Biochemist: The target is a DUF3842 domain-containing protein from Bacillota, possibly just one domain of it, and the binder is a nanobody.

Target sequence: MSILVVDGMGGGLGAQIIMQTRNLMPEREIIAAGTNSTATTNMVKAGATKGATGVNAIKVCLRNAECIIGPLGIILADAMLGEITPEIACLIGSATMPKVLVPVSHKDIDIIGLQENLTMSDLIKKAVKKVKEKVEKS

Starting nanobody: QVQLVESGGGLVQAEGSLRLSCLVSGDTDGFYPMGWYRQAPGKQREFVARIFADGGTGYADSVRGRFTISKDNSKKTLYLQMGSLQPEDTAVYYCRLFGFSDYWGQGTQVTVSS

Co-folded model of the target and the binder:
């Protein structure tokens, strides 16, 4: 069972997630699934155990994921300039394992209840701590 | 292609020390994470230690404080310094290089006698 990190575009947020996850849970297998090869490469360089690219890779990696983490956009169809296809958003959004999503700004989406003074680093730290809680409640 | 060759295993008494080496040959440009795993008889292979490109490290709880992972990029060698060895540390130790490719060494036997 693994922690699945999904990201697109440059993979920057995914890479930051992986760095904090590998430090907090160094024994966990971390799978990076990018929507493009640049995102995957950057996530692997940040310390993912394995990386793979594309919709079929995401589909396969979901089968063994104990928790999914990534930017909110990974469940939003047409997010990331279209790199999050409707199929990808559906695969992730309908999956039954826990999902921990980092809220980033998205066109036409307002999220009520966000704390205004949190940095992206703070959000990622909170997200990774939540992942740890989810995977340790076997 | 990349090859990983472990050495430094052997028989050691409890509370003893051992240093494992993993020589990396071939083109490894872009491969940053490396680690050590071990497999005791009748058990699944388990994580021991990892080192990342930025020098960050992580350890299994069972070895934290006793084992130290390090890497010498100029010698293309990964190390595992093992101290305060116990019989439960008896296993075949494997070097691993992660990423888009997943490379394993052949393993080196470590036997800790009581």
């Amino acid at each position: 069972m693994s922690i699945l990190v999904v990201d697109g575009m440059g993979g920057g947020l995914g890479a930051q997630i992986i760095m904090q996850t590998r430090n907090l849970m160094p024994e966990r297998e971390i799978i990076a699934a990018g929507t493009n090869s640049t995102a995957t490469t950057n996530m692997v360089k940040a310390g993912a155990t394995k990386g793979a690219t594309g919709v079929n890779a995401i589909k396969v990696c979901l089968r063994n994921a104990e928790c999914i983490i990534g930017p909110l956009g990974i469940i939003l169809a047409d997010a990331m300039l279209g790199e999050i296809t409707p199929e990808i958003a559906c695969l992730i959004g309908s999956a039954t394992m826990p999902k921990v999503l980092v809220p980033v700004s998205h066109k036409d989406i307002d999220i009520i209840g966000l704390q205004e003074n949190l940095t992206m680093s703070d959000l990622i730290k909170k997200a990774v701590k939540k992942v740890k809680e989810k995977v340790e409640k076997s | 292609q990349v090859q990983l060759v472990e050495s430094g295993g052997g028989l050691v008494q409890a509370e003893g020390s051992l240093r494992l080496s993993c020589l990396v040959s071939g083109d490894t440009d872009g491969f940053y994470p490396m680690g050590w795993y071990r497999q005791a008889p009748g058990k699944q292979r388990e994580f021991v230690a990892r080192i990342f490109a930025d020098g960050g490290t992580g350890y299994a709880d069972s070895v934290r404080g006793r084992f130290t992972i390090s890497k010498d990029n100029s010698k293309k060698t990964l190390y595992l310094q093992m101290g305060s060895l116990q019989p439960e540390d008896t296993a075949v130790y494997y070097c691993r290089l992660f990423g888009f490719s997943d490379y394993w060494g052949q393993g080196t036997q470590v036997t800790v006698s009581s």

Where is the site?

Structural biologist: It spans the target's helical residues around R22 and T40 to K45, loop residues P26 to E29 and G47 to T49, and strand residues K50 and G51. Numbering is sequential along each chain, not by an antibody scheme. Every structure and outcome here comes from comparing computed models, not from measurement.

Biochemist: Compare G30D+G58R with the starting design: which is predicted to bind more tightly?

Structural biologist: The starting design, by far. The binder's G30 in CDR1 makes no steady contact, and G58 in CDR2 only grazes the target's P26. With charged side chains replacing both glycines, the model cannot place the binder reliably, so neither mutation can be singled out.

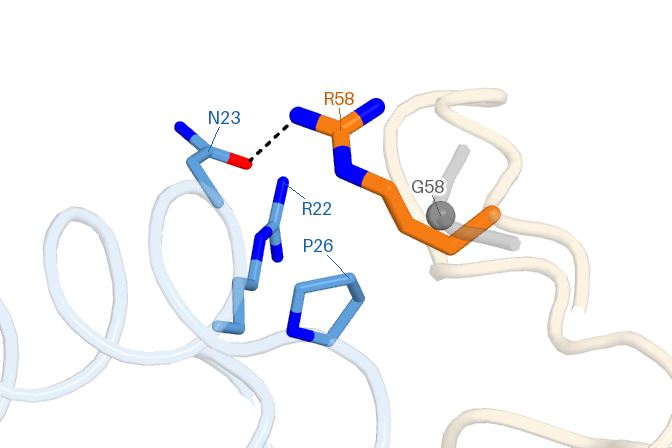
G58R near target R22, N23 and P26, with the old side chain gray, the new one orange and target residues blue. Each close-up shows one of several predicted models, with close polar atoms joined by dashes; the discussion ignores those that don't recur across predictions.

Biochemist: Does R50F+G99N lose predicted affinity?

Structural biologist: Yes, heavily, and no dependable binding mode emerges. In the starting design, the binder's R50 in CDR2 brushes the target around P26 and E29, while G99 in CDR3 shares a backbone hydrogen bond with target T49. Losing a polar side chain or crowding that bond could be responsible.

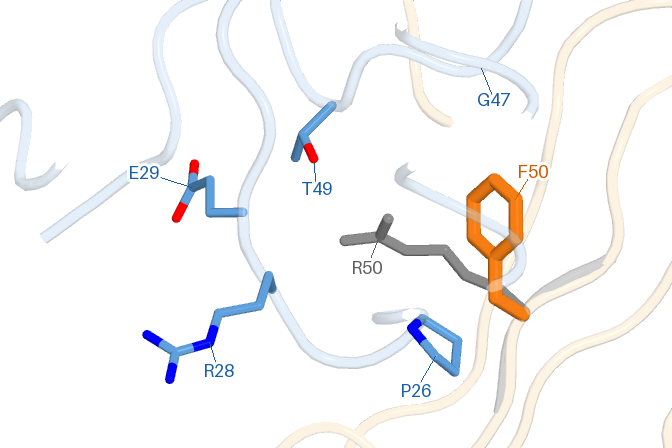
R50F laid onto the earlier design's pose, with target P26, R28, E29, G47 and T49.

Biochemist: Tell me whether P33N+G58V leaves modelled binding better or worse.

Structural biologist: Better, so it becomes the running best. In CDR1, P33 rests against target G47, whereas N33 hydrogen-bonds to the backbone of target V44, which proline cannot do. V58 turns a glancing contact with target P26 into nonpolar packing. The binder's R96 also loses a potentially repulsive approach to target K50, though F100 gives up target T40. Either mutation may contribute.

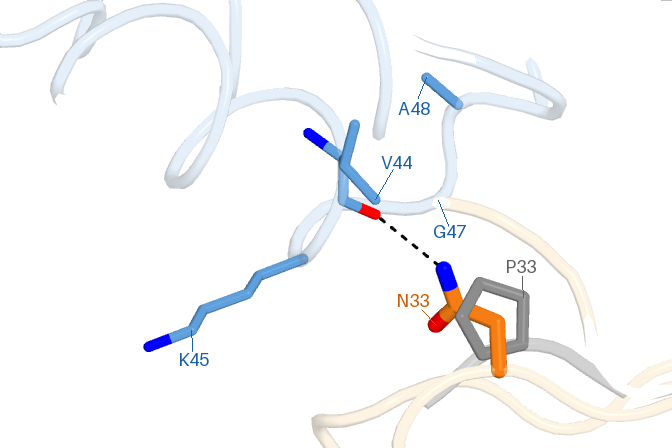
P33N beside target V44, K45, G47 and A48.

Biochemist: Which should bind more tightly, V58Y+F100N or the running best?

Structural biologist: The running best, by a wide predicted margin. Its V58 sits against target P26, and F100 in CDR3 lies on target T41, V44 and K45. The variant's placement is uncertain. Tyrosine may be too bulky at 58, or asparagine too small and polar at 100.

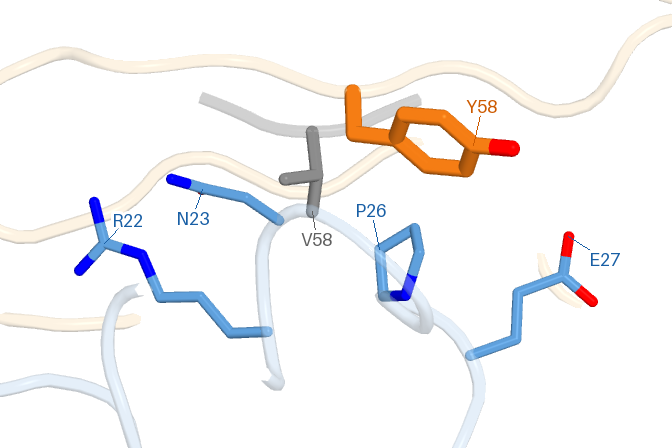
V58Y with target R22, N23, P26 and E27.

Biochemist: Is F98Q+G99V expected to lose affinity?

Structural biologist: Yes, a great deal. Both CDR3 positions normally engage target T49, F98 through packing and G99 through its backbone. No convincing complex is predicted for the variant. Losing the ring may matter, but I cannot separate that from adding valine.

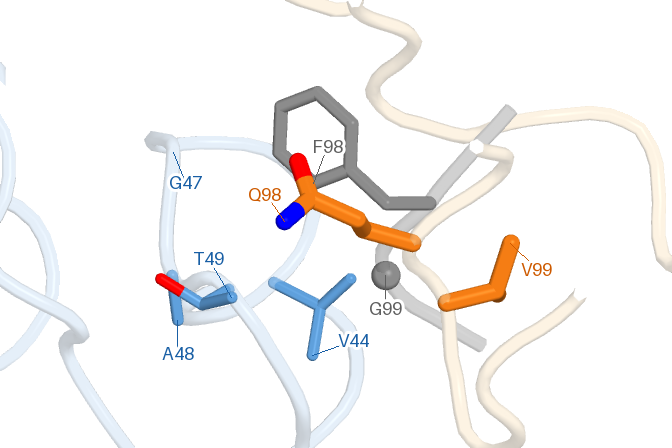
F98Q+G99V near target V44, G47, A48 and T49.

Biochemist: Is predicted binding better or worse with G56V+V58L?

Structural biologist: Much worse. In CDR2, V56 merely skims target R22 and N23, where glycine skimmed R22, and L58 meets P26 as valine does. The binder's F100 regains target T40, while R50 loses a hydrogen bond to the backbone of target P26. Those changes hardly explain the size of the drop; perhaps the loop needs glycine's flexibility at 56.

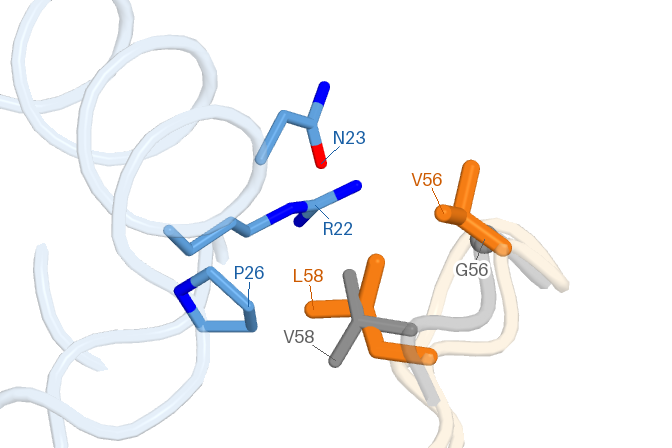
G56V+V58L alongside target R22, N23 and P26.

Biochemist: Compare Y32D+F52Q with the running best: which do the models favor?

Structural biologist: The running best, strongly. Its Y32 in CDR1 leans on target K45, and F52 in CDR2 on target R22 and G47. The variant finds no trustworthy position. Aspartate near lysine might sound attractive, but the pair removes rings that probably cover the nonpolar stems of those basic side chains.

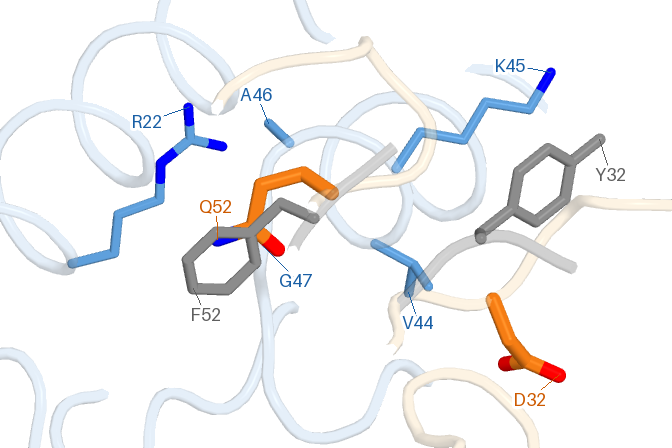
Y32D+F52Q with target R22, V44, K45, A46 and G47.

Biochemist: Does F100S cost predicted affinity?

Structural biologist: Yes. The binder's phenylalanine covers target T41, V44 and K45, whereas serine only grazes G51. The binder's R50 also switches its hydrogen bond from the backbone of target P26 to that of G47. As this mutation stands alone, it suggests that the helix face rewards a large nonpolar side chain.

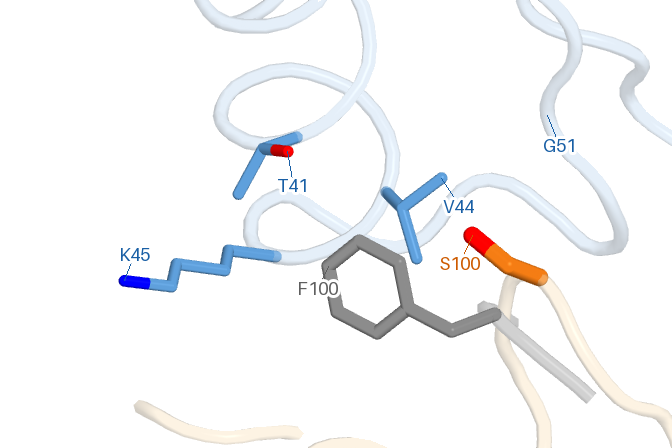
F100S near target T41, V44, K45 and G51.

Biochemist: Tell me whether G99T+D102S is expected to bind better or worse.

Structural biologist: Better, and both mutations carry forward. T99 gives up glycine's backbone bond to target T49 for light contacts with V44 and T49 to G51. At 102, aspartate only brushes target K50, and serine brushes T49 and K50. The clearer gain is at the binder's F100, which adds packing on target T40 and a backbone hydrogen bond with G51. I infer that CDR3 settles differently, and that glycine is not essential at 99.

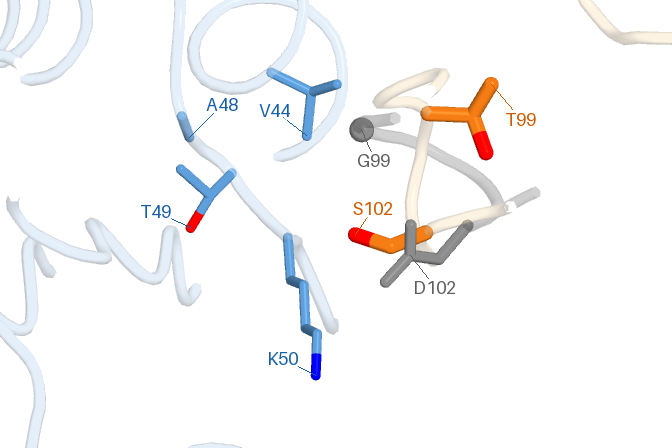
G99T+D102S beside target V44, A48, T49 and K50.

Biochemist: Between V58L+S101G and the running best, which has the tighter predicted binding?

Structural biologist: The running best. L58 keeps valine's packing on target P26 and adds N23, while G101 in CDR3 grazes target T49 and K50, much as serine grazes T49. The contacts do not account for the loss. Leucine at 58 has fared poorly before, but neither variant isolates it.

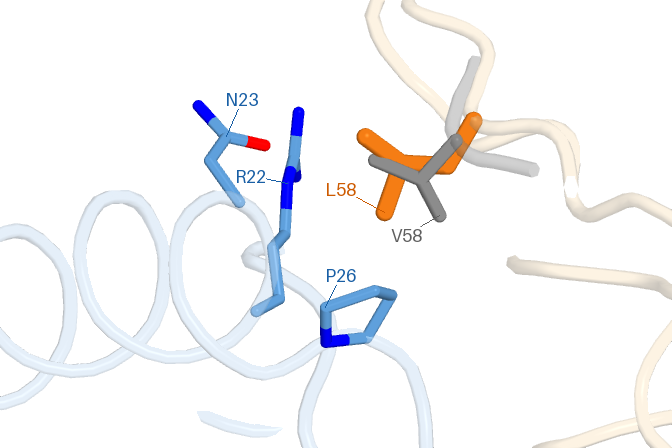
V58L with target R22, N23 and P26.

Biochemist: Does D54Y lose affinity in the models?

Structural biologist: Yes, severely. The binder's D54 in CDR2 forms a salt bridge with target R22, and with tyrosine there the binder cannot be positioned with confidence. That charge pair is probably an anchor, although tyrosine's bulk could also hurt.

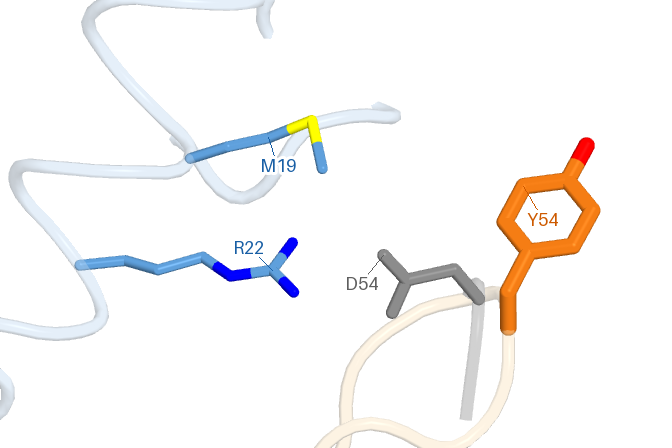
D54Y laid onto the earlier design's pose, with target M19 and R22.

Biochemist: Does Y59R+R96S leave predicted binding better or worse?

Structural biologist: Neither; it looks about equal, and the running best stays. In that design, Y59 in CDR2 grazes target P26, and R96 in CDR3 has a salt bridge with target E29. Neither replacement makes steady contact. Meanwhile the binder's N33 gains a hydrogen bond to the backbone of target A48, and F100 gains packing on G51. These may compensate, or the salt bridge may contribute little.

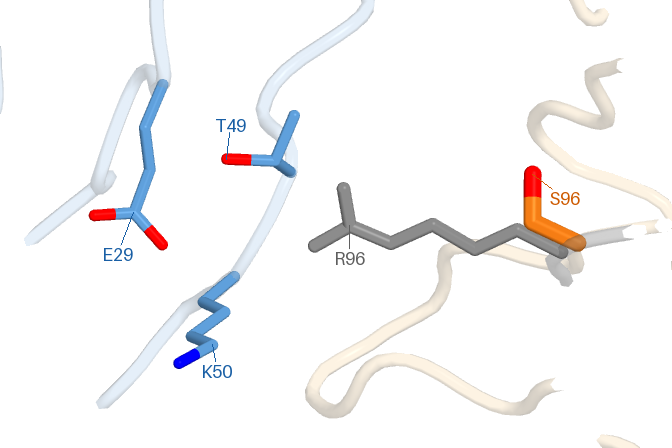
R96S near target E29, T49 and K50.

Biochemist: Compare Y32W with the running best: which is predicted to hold the target more tightly?

Structural biologist: The Y32W variant, which becomes the running best. Both tyrosine and tryptophan lie against target V44 and K45. The partners are unchanged, so I infer that the larger ring covers the valine and the lysine's hydrocarbon stem more fully.

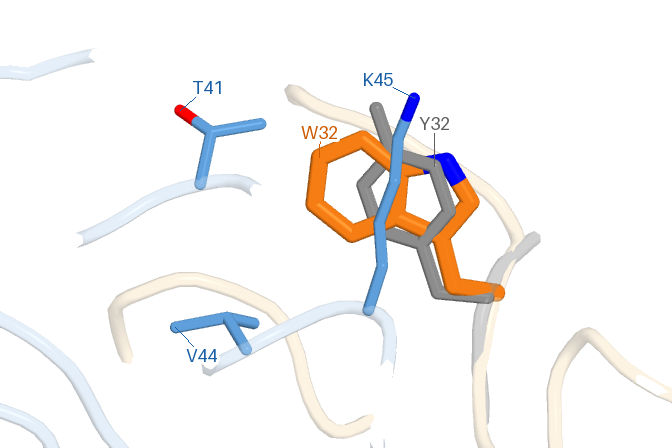
Y32W beside target T41, V44 and K45.

Biochemist: Would F52Y be expected to lose affinity?

Structural biologist: Yes. Tyrosine meets target R22 and G47 just as phenylalanine does, but the binder's R50 moves its hydrogen bond from the backbone of target G47 to that of P26. The added hydroxyl may fit poorly here, though the contacts show no clear cause.

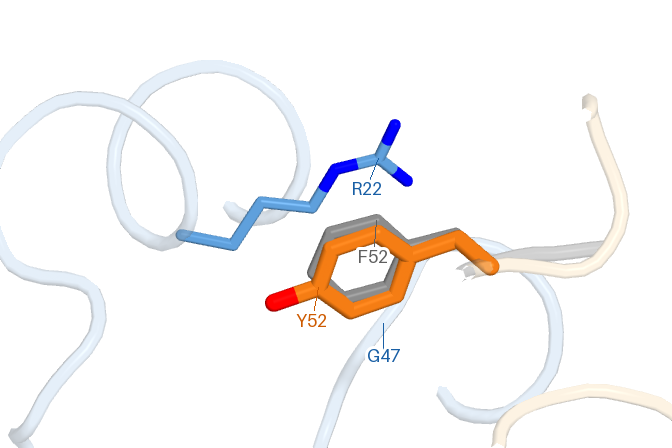
F52Y with target R22 and G47.

Biochemist: Tell me whether R50P+F100H makes modelled binding better or worse.

Structural biologist: Far worse. P50 loses arginine's hydrogen bond to the backbone of target G47, and proline could distort the binder's strand. H100 keeps the backbone bond with target G51, packs against T41 and V44, and adds a hydrogen bond to T41, but no longer packs against T40 or G51. Either mutation could drive the loss.

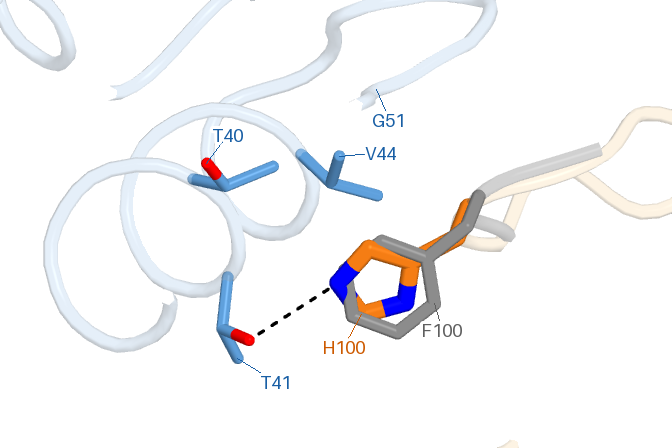
F100H near target T40, T41, V44 and G51.

Biochemist: Which design comes out best overall?

Structural biologist: The one carrying Y32W+P33N+G58V+G99T+D102S. It is predicted to bind far better than the start, with a confidently modelled interface.

Final nanobody: QVQLVESGGGLVQAEGSLRLSCLVSGDTDGFWNMGWYRQAPGKQREFVARIFADGGTVYADSVRGRFTISKDNSKKTLYLQMGSLQPEDTAVYYCRLFTFSSYWGQGTQVTVSS

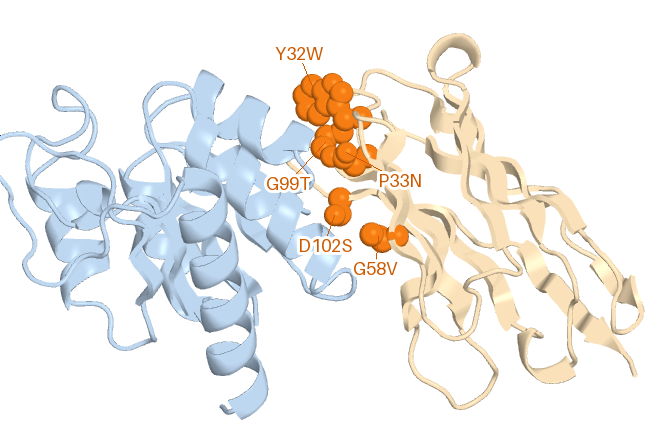
The whole final complex, with the target pale blue, the binder pale orange and side chains that differ from the start as orange spheres.

Biochemist: So what does this target want from a binder?

Structural biologist: The predictions favor large rings on its T40 to K45 helix, supplied by the binder's W32 and F100. At target R22, they favor an acidic D54 beside a plain aromatic F52. Single mutations support these four positions.

Evidence elsewhere is less direct. The binder's compact V58 and framework F47 pack against target P26, and F98 against T49. Polar N33, R50 and S102 hydrogen-bond to the target's backbone at V44, G47 and T49, respectively, while T99 accompanies a CDR3 arrangement that pairs F100's backbone with target G51. The salt bridge from R96 to target E29 looks dispensable.

The models argue against shrinking F100 to serine or putting tyrosine at 52 or 54. More tentatively, since these changes come only in pairs, they discourage replacing R50, G56 or F98, or going larger than valine at 58.